The binding site on this RelE/ParE family toxin, from a Rhodopseudomonas type II toxin-antitoxin system, posed a problem of mixed chemistry. Aromatic and aliphatic side chains lay among arginines, glutamates and exposed backbone, so a partner had to cover nonpolar surface without stranding polar groups.

Target sequence: MKLSWSRAALADLNRFAAFLQDHHPALARRIGAEILKRAEVLSDYPEFGRPIRDRDFRELVLPVMGGTYVLRYAYGANGVVILRVFHSREQRDT

Starting 90-residue minibinder: MKLTKKTAEKLIKEIGKEKGLSKKVVKKAIKSMKKFIKVNAEYAKENPDYAGSEDDIVEREYSEEFLKSLIKGELDFQVEIAKEKYKEKQ

A model of the two together, with the target as the first chain:
Amino acid sequence: MKLSWSRAALADLNRFAAFLQDHHPALARRIGAEILKRAEVLSDYPEFGRPIRDRDFRELVLPVMGGTYVLRYAYGANGVVILRVFHSREQRDT
Amino acid sequence: MKLTKKTAEKLIKEIGKEKGLSKKVVKKAIKSMKKFIKVNAEYAKENPDYAGSEDDIVEREYSEEFLKSLIKGELDFQVEIAKEKYKEKQ
């Protein structure tokens, strides 16, 4: 199944890298690529993440490089789209 | 079959042996999968806005075929990490 990333999700990845740059520059350079690699499970197993009550998206929690990230995504006949990425400490609207 | 620390460790060891993978790769995959299970269980407790316990990643029943595929993917990921670290030393 095709995996794609929304503009908002890519902006989220850039936000994490920018936040990390000052104190963890090596992590900042790698965090986006590692999250991208881990998300590939959804291309083969889109039902893997948990459904969210009364919403048409799912979420999958990923431990990556010492942090914990939440992938918010939807899938259908045309593929999987990553809608947002949150750090575990962030508030998320539903 | 549920995705538990016990079932994940058992399947990782079995598949790692079948594929001839190093003990280091197997150990890293076990640690990674146990962390994945732990964080998803903790997240479900802290965020009750999901559709119910049967849809929880750590409480859901999976086919053995699905769990084996998930485990193979994690093992392949750890092999790629090990290859990248080896290239960095060259």
């Amino acid at each position: 199944m095709k995996l794609s990333w929304s503009r908002a999700a890519l902006a989220d990845l850039n936000r994490f890298a920018a936040f990390l740059q000052d104190h963890h520059p090596a992590l900042a350079r790698r965090i986006g690529a590692e999250i991208l690699k881990r998300a590939e499970v959804l291309s083969d197993y889109p039902e893997f993440g948990r459904p969210i009550r009364d919403r048409d998206f799912r979420e999958l929690v990923l431990p990556v490089m010492g942090g914990t990230y939440v992938l918010r995504y939807a899938y259908g006949a045309n593929g999987v789209v990553i809608l947002r990425v949150f750090h575990s400490r962030e508030q998320r609207d539903t | 079959m549920k995705l538990t620390k016990k079932t994940a460790e058992k399947l990782i060891k079995e598949i790692g042996k079948e594929k001839g993978l190093s003990k280091k790769v197997v150990k890293k995959a076990i640690k990674s999968m146990k962390k994945f299970i732990k964080v998803n269980a903790e997240y479900a407790k802290e965020n009750p806005d999901y559709a119910g316990s049967e849809d929880d990643i750590v409480e859901r029943e999976y086919s053995e075929e699905f769990l084996k595929s998930l485990i193979k993917g994690e093992l392949d990921f750890q092999v790629e990490i090990a290859k990248e670290k080896y290239k960095e030393k060259q």

All structures and binding effects here were model predictions, and experiments might show something different. Each mutant was built from the reference, the best design up to that point, and every substitution was in the binder.

## Mutant 1: Asn47 and Leu70

Aspartate in place of Asn47, with isoleucine in place of Leu70, brought no real departure from the reference in predicted affinity. Position 47 traded a hydrogen bond to target Arg92 for a salt bridge to target Arg50, perhaps offset by the like charge of target Glu59 nearby. Ile70 still lay against target Phe48. Neither substitution was kept.

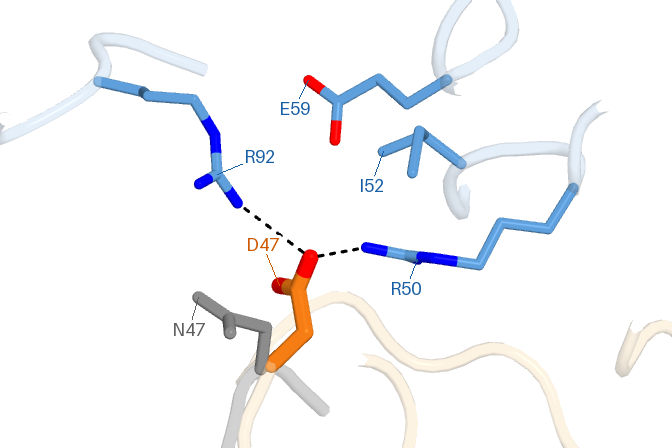
Aspartate (orange) in place of Asn47 (gray), with target Arg50, Ile52, Glu59 and Arg92 in blue. Only one of the repeated predictions is pictured each time, with dashes for its possible hydrogen bonds; the text follows the consensus of the predictions, so the two can differ.

## Mutant 2: Phe36 and Asn40

The mutant with isoleucine in place of Phe36 and lysine in place of Asn40 was predicted to be by far the weaker binder. In the reference, Phe36 on helix 2 nestled against target Phe48, Leu60 and Pro63, while Asn40 hydrogen-bonded to the backbone of target Val61. The mutant could not be placed reliably, and the two effects could not be separated.

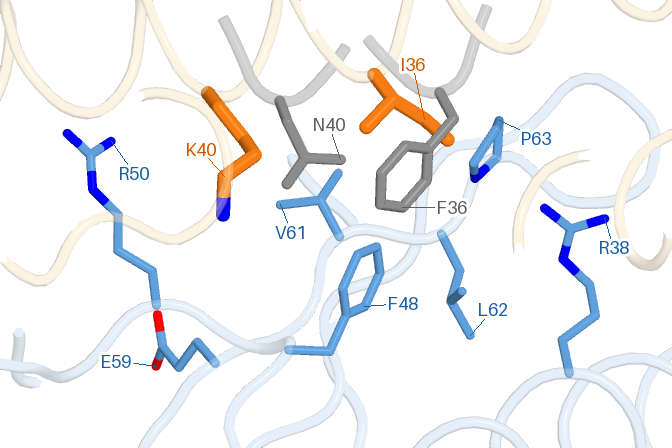
Isoleucine in place of Phe36 and lysine in place of Asn40, with target Phe48, Val61 and Pro63.

## Mutant 3: Phe36 and Glu84

With tyrosine in place of Phe36 and glutamine in place of Glu84, binding was expected to be poorer. Tyr36 kept target Pro63 but lost Phe48 and Leu60, suggesting that its hydroxyl suited this nonpolar patch badly. Gln84 removed a like-charge pairing with target Glu34 but also a salt bridge to target Lys37, so either substitution could have been responsible.

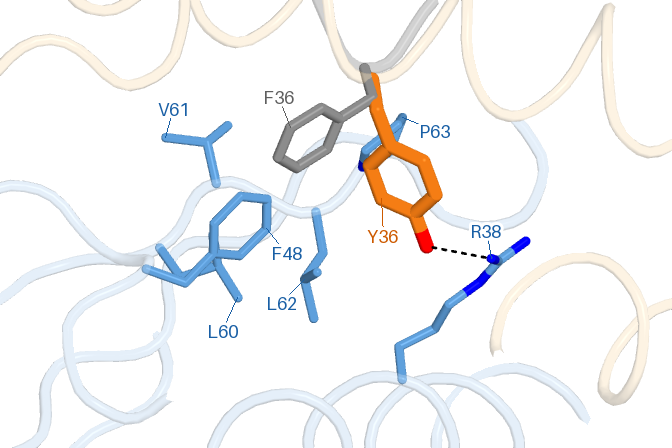
Tyrosine in place of Phe36, with target Phe48, Leu60 and Pro63.

## Mutant 4: Arg60

Tyrosine in place of Arg60 greatly reduced modelled target engagement. From a binder loop, the arginine had hydrogen-bonded to the backbone of target Glu47, Phe48 and Gly49, despite the positive charge of target Arg58 close by. No dependable complex emerged, plausibly because one hydroxyl could not replace the several donors of a guanidinium group.

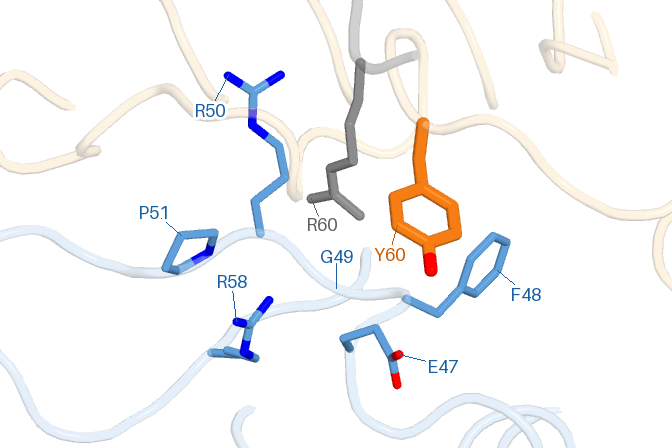
Tyrosine in place of Arg60, with target Glu47, Phe48, Gly49 and Arg58.

## Mutant 5: Ser69

With alanine in place of Ser69, the binder was predicted to grip the target far worse. The serine, on helix 3, had touched and hydrogen-bonded to target Tyr45, whereas alanine made no lasting contact. The missing hydroxyl was a likely cause, and a new salt bridge from binder Asp56 to target Arg50 did not compensate.

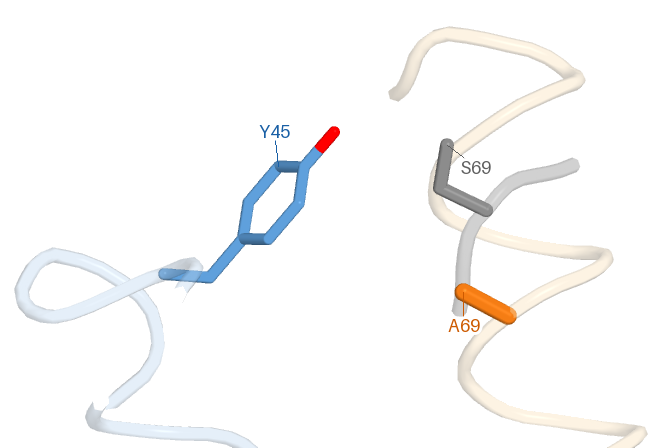
Alanine in place of Ser69, with target Tyr45.

## Mutant 6: Ser32 and Tyr43

Carrying glutamate in place of Ser32 and isoleucine in place of Tyr43, the modelled binder engaged the target less strongly than the reference did. Tyr43 had rested on target Arg50, Val61, Val70 and Arg92 and hydrogen-bonded to Glu59 and Arg92; the smaller isoleucine reached only Val61. Glu32 lost the serine's hydrogen bond to target Arg38. Both losses may have mattered.

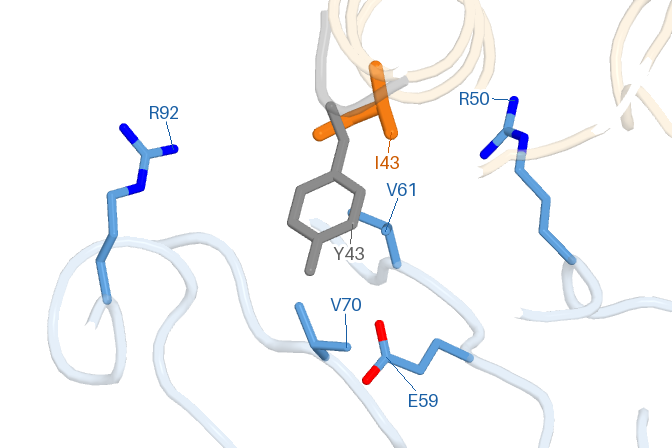
Isoleucine in place of Tyr43, with target Arg50, Glu59, Val61, Val70 and Arg92.

## Mutant 7: Ser32 and Ser69

Glutamate in place of both Ser32 and Ser69 brought a steep decline in predicted affinity. The serines had hydrogen-bonded to target Arg38 and Tyr45, respectively. Longer, charged side chains may have fitted badly, but the mutant's placement was too uncertain to tell.

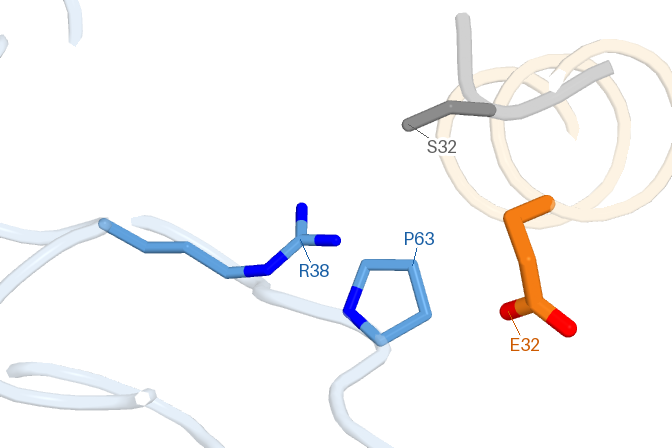
Glutamate in place of Ser32, with target Arg38 and Pro63.

## Mutant 8: Ser69 and Leu70

Built with valine in place of Ser69 and tyrosine in place of Leu70, this mutant was computed to be much the weaker binder. Tyr70 kept target Phe48 and added Val41, but Val69 let go of target Tyr45. This echoed the alanine result, although a cost from the bulky tyrosine could not be excluded.

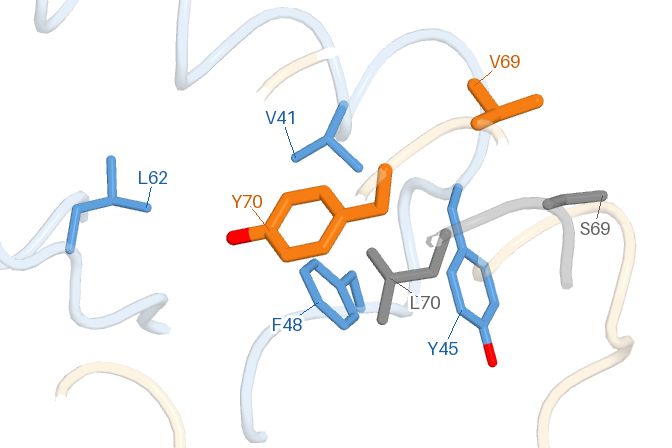
Tyrosine in place of Leu70 and valine in place of Ser69, with target Val41, Tyr45, Phe48 and Leu62.

## Mutant 9: Asp55

With glutamate in place of Asp55, binding was expected to be comparable. Both acids leaned on target Pro51, so the extra methylene apparently offered little. Binder Ile57 lost contact with target Gly49 at no evident cost, and the reference stayed unchanged.

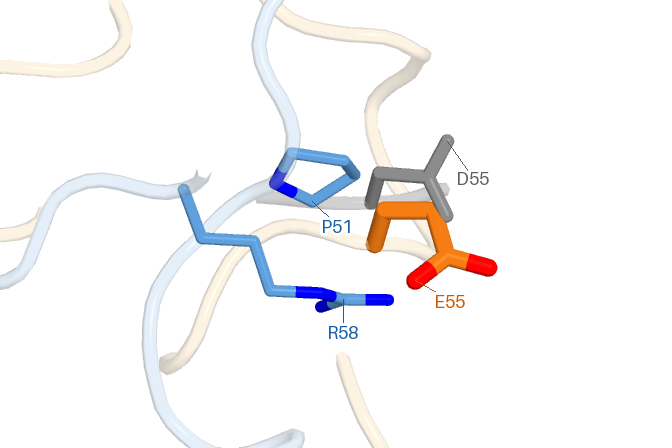
Glutamate in place of Asp55, with target Pro51 and Arg58.

## Mutant 10: Asn40 and Leu70

Glutamate in place of Asn40, with glutamine in place of Leu70, sharply reduced predicted engagement. No trustworthy bound arrangement was found. Glutamate lacked the amide that had bonded to the backbone of target Val61, and glutamine put a polar group where leucine had met target Phe48; either could have hurt.

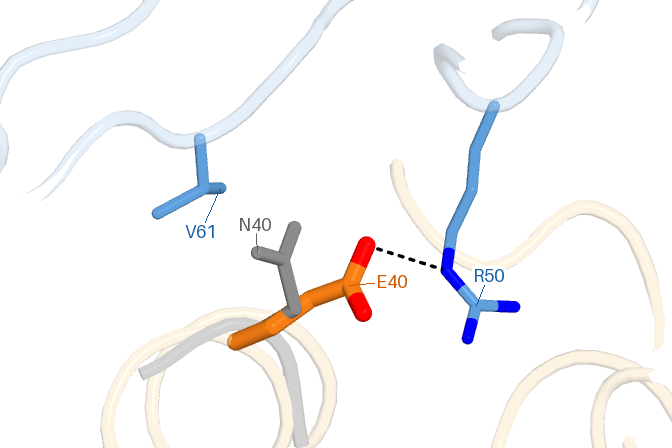
Glutamate in place of Asn40, with target Arg50 and Val61.

## Mutant 11: Asn40

With phenylalanine in place of Asn40, the binder's predicted grip was far worse. Its position on the target was unresolved, but this lone substitution showed that position 40 was sensitive in itself. The ring could not hydrogen-bond to the backbone of target Val61 and may also have been too large.

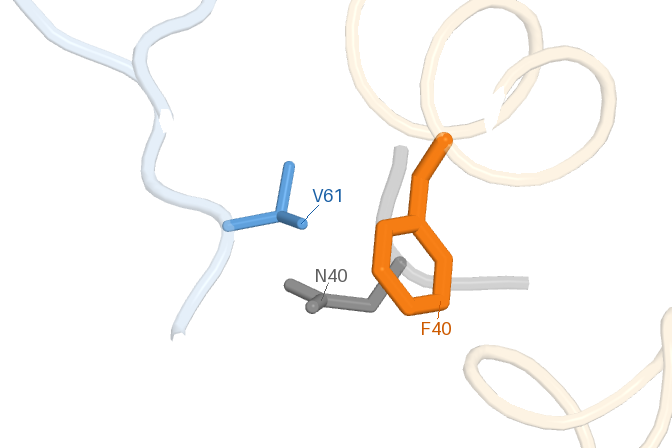
Phenylalanine in place of Asn40, with target Val61.

## Mutant 12: Asn40

The mutant with leucine in place of Asn40 was modelled as engaging the target far less strongly than the reference did. It too lacked a reliable binding geometry. Since leucine is close to asparagine in size, the result pointed to the amide's bond with target Val61 more than to bulk.

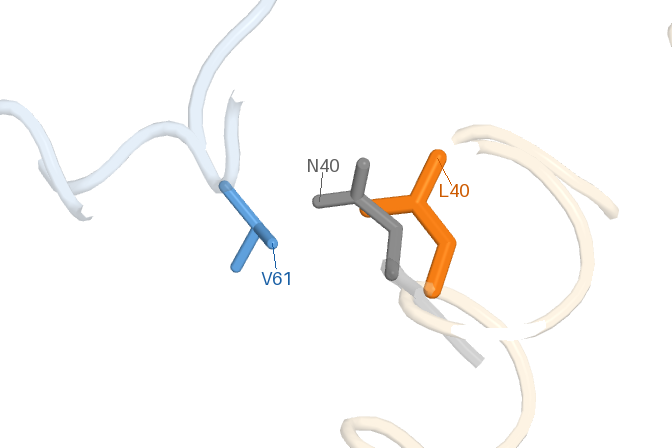
Leucine in place of Asn40, with target Val61.

## Mutant 13: Lys35 and Phe36

Asparagine in place of Lys35, with methionine in place of Phe36, gave a large drop in computed affinity. Both original residues had lain against target Pro63, with Phe36 also reaching target Phe48 and Leu60. The replacements may have covered this patch poorly, though there was no credible complex to inspect.

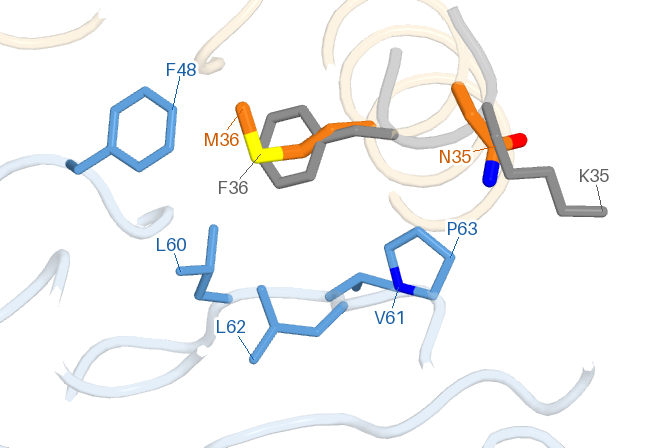
Methionine in place of Phe36 and asparagine in place of Lys35, with target Phe48, Leu60 and Pro63.

## Mutant 14: Asn47 and Arg60

Tryptophan in place of Asn47 and glutamine in place of Arg60 made a far weaker binder in the prediction. The original residues had hydrogen-bonded to target Arg92 and the target's Glu47 to Gly49 backbone, respectively, and the mutant found no convincing fit. Losing the arginine may have sufficed, as in mutant 4, but tryptophan was never tested alone.

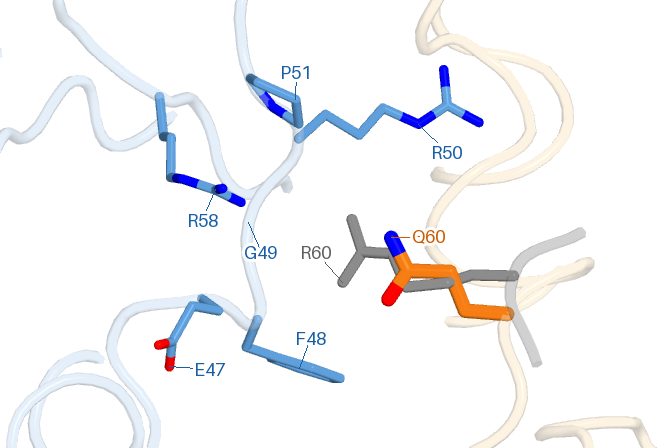
Glutamine in place of Arg60, with target Glu47, Phe48, Gly49 and Arg58.

## Mutant 15: Phe77

With leucine in place of Phe77, binding was expected to be far better. On helix 3, the phenylalanine had lain against target Lys37 and Arg38; leucine kept both and also reached target Glu34. A compact aliphatic group may have fitted the hydrocarbon stems of these charged helix residues better than a rigid ring. This mutant replaced the starting design as the reference.

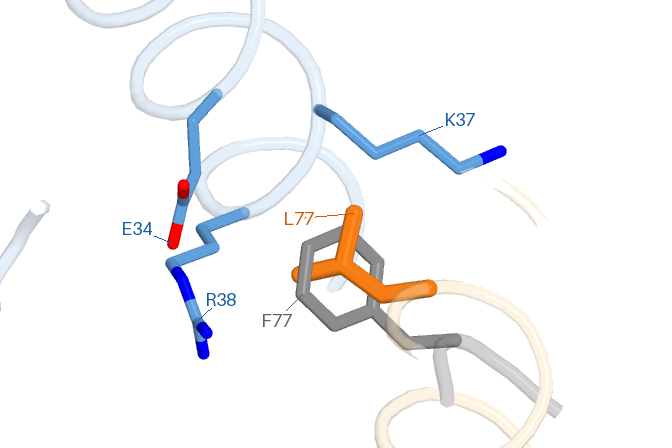
Leucine in place of Phe77, with target Glu34, Lys37 and Arg38.

## Mutant 16: Leu70

Glutamine in place of Leu70 reduced predicted engagement relative to the new reference. The side chain left target Phe48 for Val41, presumably a loss of useful nonpolar cover on the ring, even though binder Arg60 now touched it. Leu70 was retained.

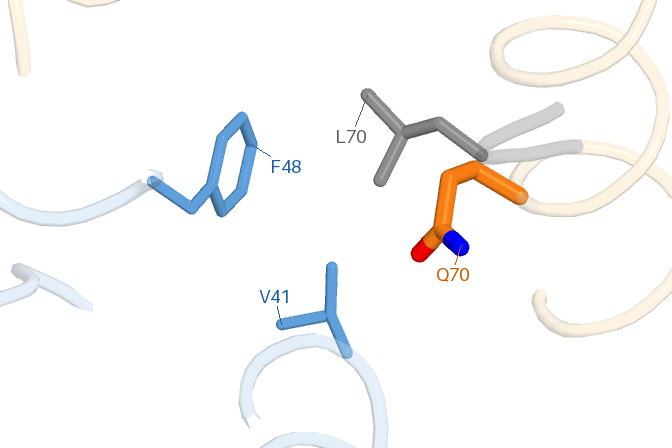
Glutamine in place of Leu70, with target Val41 and Phe48.

## Mutant 17: Ser32 and Asp49

With glutamine in place of Ser32 and asparagine in place of Asp49, the binder was predicted to grip the target better. Where serine had hydrogen-bonded to target Arg38, the longer Gln32 lay along it and bonded to the backbone of target Pro63. Asp49 only grazed target Arg53 in the reference, whereas Asn49 restored a backbone-to-backbone hydrogen bond seen at the start. Binder Leu77 lost target Glu34. Neither substitution could be credited alone, and both were carried forward.

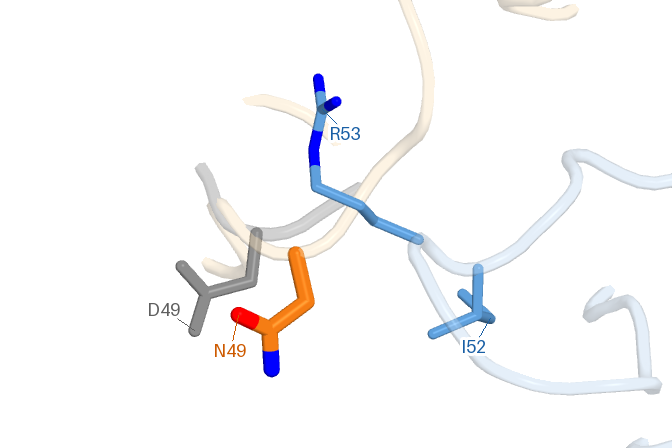
Asparagine in place of Asp49, with target Ile52 and Arg53.

## The resulting design

Mutant 17, carrying Gln32, Asn49 and Leu77, was the best overall. Its interface was modelled with confidence, and its predicted binding was far better than that of the starting design.

Final sequence: MKLTKKTAEKLIKEIGKEKGLSKKVVKKAIKQMKKFIKVNAEYAKENPNYAGSEDDIVEREYSEEFLKSLIKGELDLQVEIAKEKYKEKQ

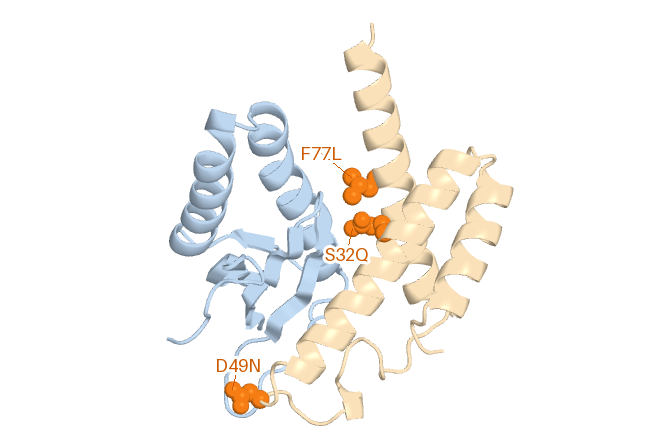
The final complex, with the target pale blue, the binder pale orange and the side chains that differ from the start as orange spheres.

The predictions favored a binder with a nonpolar center: phenylalanine at 36 and leucine or isoleucine at 70, joining the untested Ile57, Tyr62 and Phe66 around target Phe48. Leucine at 77, against the target helix, gave the clearest gain. Around this center they favored side chains that hydrogen-bond to target backbone, above all Asn40 and Arg60, and also Gln32 when paired with Asn49. Tyrosine appeared to suit position 43, offering both a ring and a hydroxyl. Serine was preferred at 69, although its contact with target Tyr45 was absent from the final model, leaving the reason uncertain.

The predictions argued against nonpolar residues at 40, replacing Arg60 or Ser69, and glutamine at 70. Less directly, since these came only in pairs, they disfavored substitutions at Phe36 and Tyr43.